Side chains at the interface of a minibinder and an RloB family protein

The target is an RloB family protein from Atopobiaceae, possibly a single domain of it: MAGRSLKHTSLKKGRPRANIRNRKKRCLIVSGGEVTEARYFEVLQARYQNLVFCVKSDVGAPDQLAGYASAIVSGRKGRADEDGYRAIFVVVDVDEFQVERLQMAQRKCDLADALLVISNPCFEVWLIDYRQACPDSFTTTKVCEGKAEALGLVDGPRNKALSSDFVCDVAESLEKATSNAERHNTDERKSKRERLDSLDFAPWTDMPALIDSLDRLNQG

The starting design is a 66-residue minibinder: MSIKEKYKEKMERLLEEYKAKMSEEQKFTFEIMKSLFSDFLEALNNGASEEEMEDYYELFLAAYNR

The two are predicted to dock like this:
């Protein structure tokens, strides 16, 4: 489990001064099935000097991933240790799942104070937002994946690395991506996302909420 | 019996007792408990460590105690 390496690796980087409190804050990120998300978060790490991401990818439905992440957190919550996670994110796509899976994922996340990060239909909505606000017609995974590839954000078919040109943009163009996401994250879609009684709110991504959480945690 | 089996038996007993006594409002919690038990069983079947199994058990108890 790569996410627990903070103590070992981060102690070799830039010696904190008087700042013995400069242990990097650990964030757990659990994502479903896709190599793309894991690589995205690895690259995003560079933006956050005070954070270390523990990225865990697994194949599973949203509620199973939420259970996995929540169990990890609960087992360590009796903590006397500073090695606990300061934030927990469960990153999931809507894809072809039934709403009940997403509802249960939300319930499990609430139990563990984890943030459920939904992208509807898929994470590529957020990648497209780096270039343009994801168009309203982009409501299927196939369309979004095709557009991300056409925009040169990934190197070919799914499960490919982020393109080297896009890697340079991940940390530097985050404000543009957030602004674009907020344009298609309309009030109507937000209301539906909050109720989560249907999945009819594409295109949508909770990534701006994740970024806001990371920005706050990194500052303070 | 193993600690993993003790956890399993405890969760089964708590699910049974909860179902028998739950109010309408508690049906929500019961569904969460069932889903967490399913996660536990999946982990058990996949050979998860005692530490991982304890993590799932503690999460189940957190739901039960809400």

The site lies on target helices and has two parts. One presents the positively charged R107 and K108 beside the hydrophobic M104 and L111. The other offers Y68 and the small residues S70, A71, S74 and G75. Binder helix 2 meets the first part, while helix 3 covers the second and reaches L111. Every structure and outcome here is computed by a prediction model, and no binding has been measured. Each step makes one substitution in the working design, the best so far, and is compared with it.

We begin with I32T, in binder helix 2, and predicted affinity falls sharply. Isoleucine rests against target M104 and R107, whereas the variant cannot be placed reliably on the target. Threonine is smaller and more polar, so it probably covers this patch poorly.

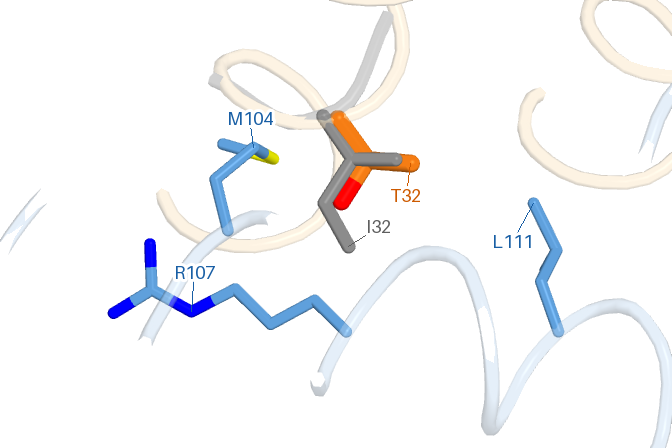
I32T overlaid on the earlier pose near target M104, R107 and L111, with the old side chain gray, the new one orange and target residues blue. Here and below, any dashes link polar atoms that lie close in one sampled model; the description keeps to bonds found in a majority of the models.

F28R, one turn earlier in the helix, has a strongly negative predicted effect. The phenylalanine ring lies against target R107, and with arginine no dependable arrangement emerges. A likely reason is that an aromatic face suits R107, while another positive charge repels it.

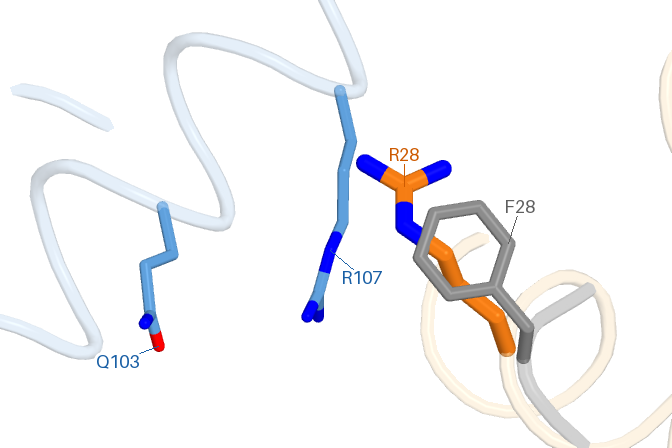
F28R overlaid on the earlier pose, with target Q103 and R107.

In helix 3, A63E is predicted to be harmful. Alanine touches target L111; glutamate instead forms a salt bridge with target R107. Binder L59 and R66 also leave L111, with R66 moving close to the like charge of R107. Binder S35 loses target M104, though F28 gains target Q103. The new salt bridge apparently cannot pay for the lost packing and the crowded charges.

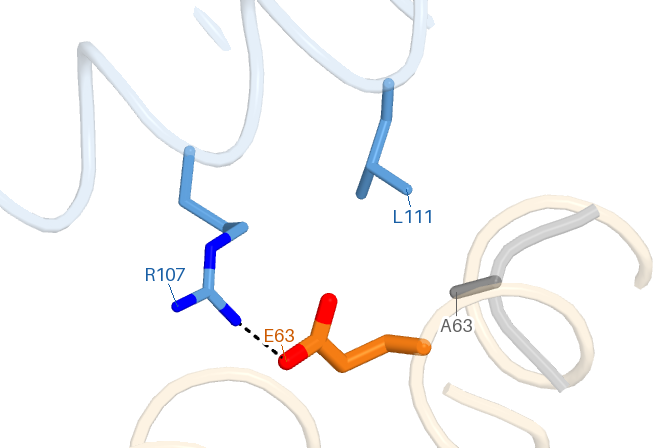
A63E beside target R107 and L111.

With L36D, in helix 2, predicted affinity falls steeply. Leucine lies along target K108, and the variant has no trustworthy placement. Aspartate might seem a natural partner for lysine, but much of lysine is hydrocarbon, and this position probably needs to cover that nonpolar stem.

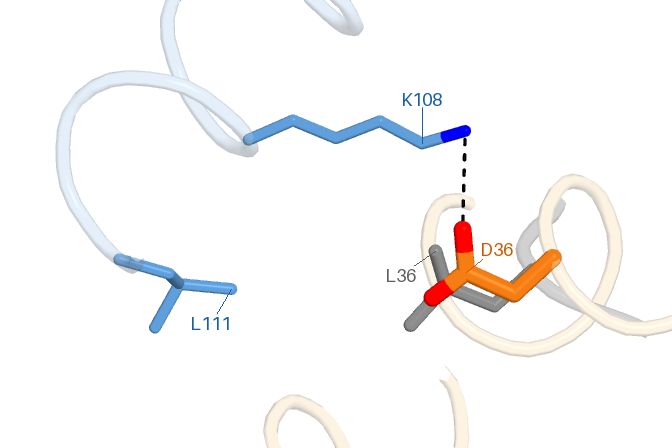
L36D with target K108 and L111.

D39H, a turn further along, is predicted to be very harmful. Aspartate forms a salt bridge with target K108. In the variant the binder sits differently, with histidine against the target's E42. Histidine is mostly neutral, so the shift suggests that the charge pair helps hold the binder in place.

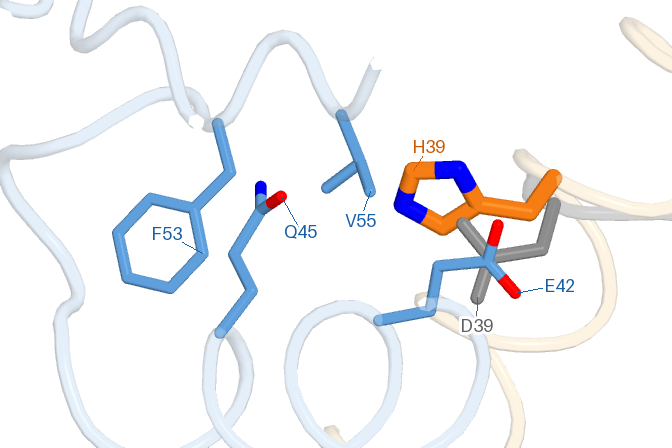
D39H with the earlier binder overlaid on the variant's pose, showing target E42, Q45, F53 and V55.

For S35F, also in helix 2, the predicted effect is strongly negative. Serine fits against target M104 and hydrogen bonds to K108, while the variant yields no reliable complex. Phenylalanine cannot make that bond and may be too bulky for the space. The starting sequence is still the working design.

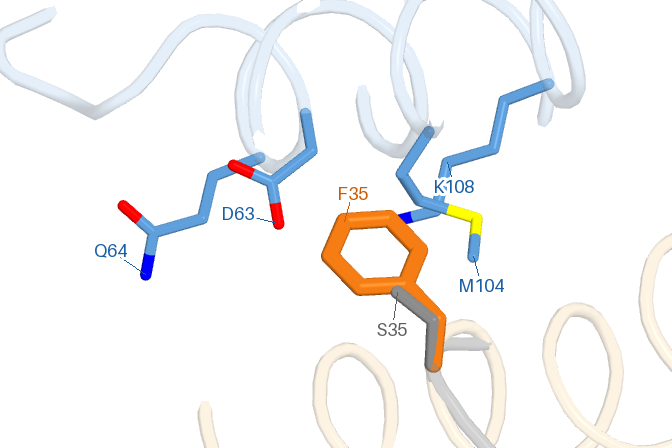
S35F overlaid on the earlier pose, among target D63, Q64, M104 and K108.

Next comes F28Y, in helix 2, and predicted affinity rises. Tyrosine rests on target R107 just as phenylalanine does. Its hydroxyl may suit the polar surroundings, but the unchanged contacts do not explain the gain. F28Y enters the working design.

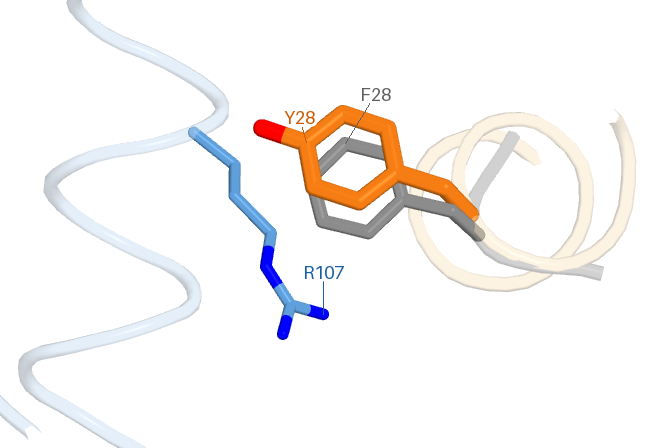
F28Y next to target R107.

E51W, in helix 3, lowers predicted affinity greatly. Glutamate only grazes target R79, tryptophan finds no lasting partner, and binder D55 loses its contact with target G75. Trading a negative charge near arginine for a large, unpartnered ring may be costly, though such small contact changes hardly account for the size of the drop. E51 stays.

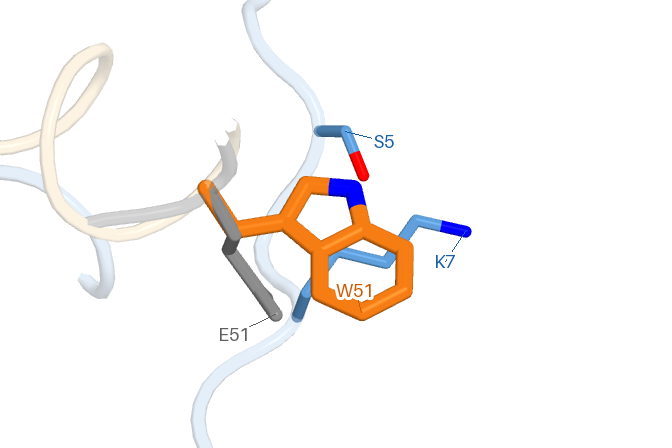
E51W with the earlier binder overlaid on the variant's pose, showing target S5 and K7.

One turn along helix 3, D55G has a positive predicted effect. Aspartate presses on target A71 and G75; glycine just brushes these and S74, and binder L59 loses contact with A71 and S74. Glycine usually destabilizes a helix, but here it may help by removing a carboxylate from a surface that offers it no charged partner. D55G is carried forward with F28Y.

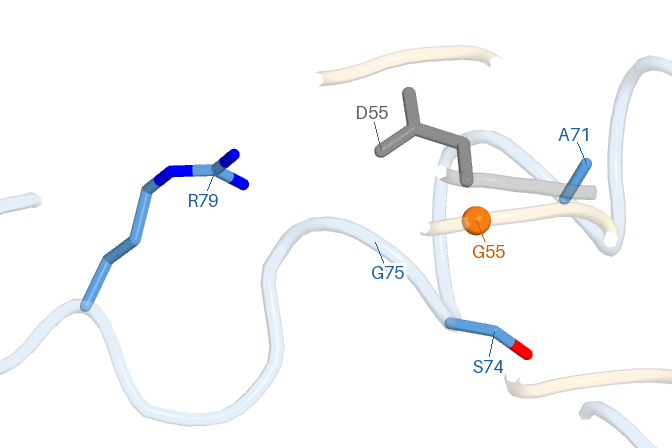
D55G with target A71, S74, G75 and R79.

Predicted affinity rises with L59A, on the next turn of that helix. Leucine touches target S70 and L111, and alanine keeps only S70, while binder E58 now reaches target S74. Binder I32 parts from target M104, binder A63 parts from L111, and a salt bridge that binder E51 by now makes with target R79 is lost. Perhaps the smaller side chain lets the helix settle more comfortably, an advantage the lost contacts would not suggest. L59A joins the working design.

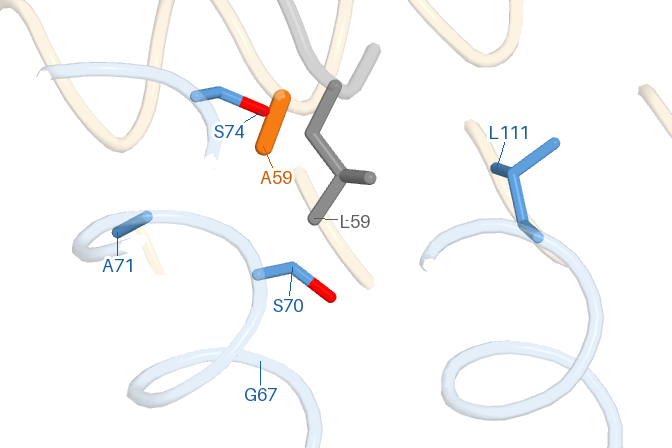
L59A among target G67, S70, A71, S74 and L111.

Back in helix 2, L36F leaves predicted affinity about the same. The ring keeps leucine's contact with target K108 and adds G67 and S70, and binder I32 gains target M104 and L111. Set beside L36D, this suggests that nonpolar character matters more here than exact size. The extra contacts bring no clear benefit, so L36 remains.

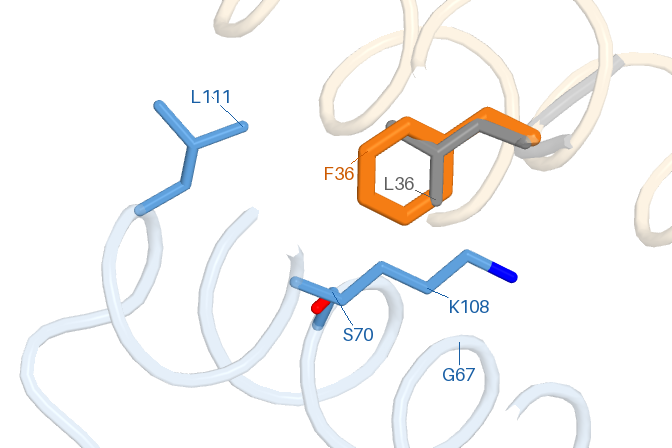
L36F with target G67, S70, K108 and L111.

D39H is now made in the updated working design, and predicted affinity falls sharply. This time histidine hydrogen bonds to target K108 and to the backbone of D63, and touches Q64. These contacts evidently do not replace aspartate's salt bridge with K108. Both steps at this position point to the negative charge as the important feature, and D39 is retained.

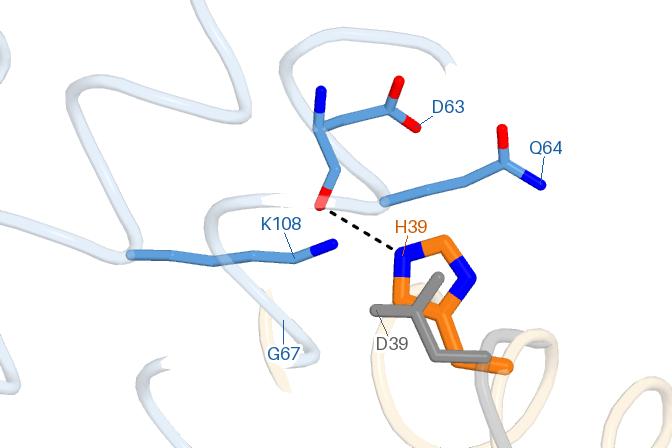
D39H with target D63, Q64, G67 and K108.

E42T, further along binder helix 2, is predicted to be harmless, with no real gain either. Glutamate hydrogen bonds to target Q64, and the shorter threonine has no consistent contact. That bond seems to contribute little, perhaps because water can replace it. The substitution is not adopted.

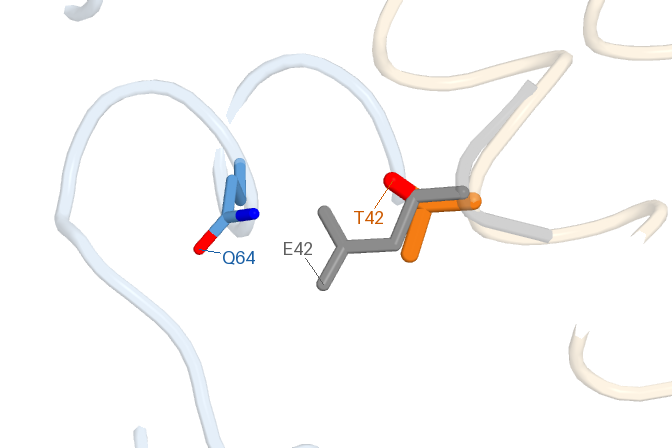
E42T beside target Q64.

Near the end of helix 2, N46R has a roughly neutral predicted effect. Asparagine has no stable partner on the target, whereas arginine forms a salt bridge with target D58. A charge pair at the rim may only just repay the cost of ordering a long side chain. The working design keeps N46.

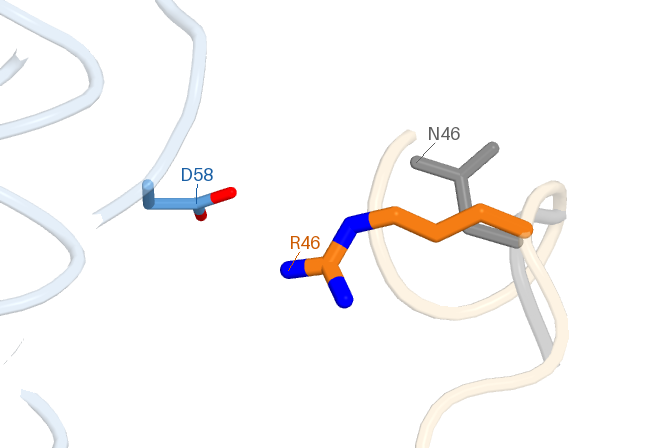
N46R with target D58.

R66Q, in the binder's terminal loop, makes little difference to predicted affinity. Arginine leans on target L111 and hydrogen bonds to its backbone. Glutamine keeps only the packing, and the bond between binder E42 and target Q64 also disappears. Neither hydrogen bond appears essential, and R66 stays.

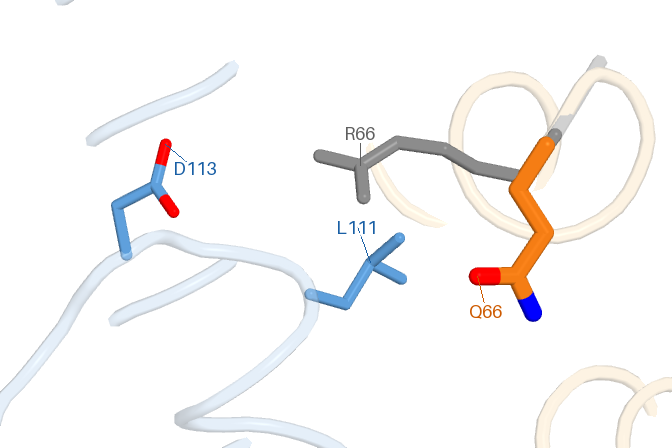
R66Q near target L111 and D113.

The best design overall carries F28Y/D55G/L59A, with a confidently modelled interface and predicted affinity far above that of the start: MSIKEKYKEKMERLLEEYKAKMSEEQKYTFEIMKSLFSDFLEALNNGASEEEMEGYYEAFLAAYNR

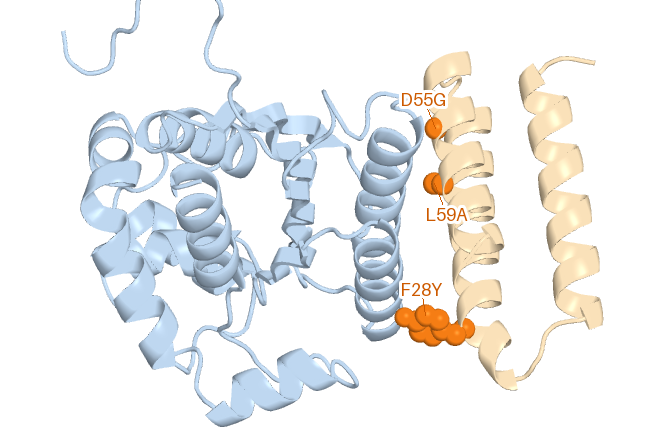
The whole final complex, with the target pale blue, the binder pale orange and the side chains changed by F28Y/D55G/L59A as orange spheres.

For this target, the predictions favor a binder whose helix 2 grips target M104, R107 and K108. That means an aromatic ring at binder position 28, preferably tyrosine, a hydrophobic side chain such as isoleucine at 32, a small hydrogen-bonding residue at 35, leucine or phenylalanine at 36, and a negative charge at 39. On helix 3, they favor glycine at 55 and alanine at 59, facing the small residues between target S70 and G75. Binder Y56 rests on target Y68 and A71 in both the starting and final designs, but its contribution is untested. Binder positions 42, 46 and 66 tolerate the polar alternatives tried.

The predictions argue against threonine at 32, arginine at 28, acidic residues at 36 or 63, bulky rings at 35 or 51, and giving up the salt bridge between binder D39 and target K108, even in exchange for new hydrogen bonds.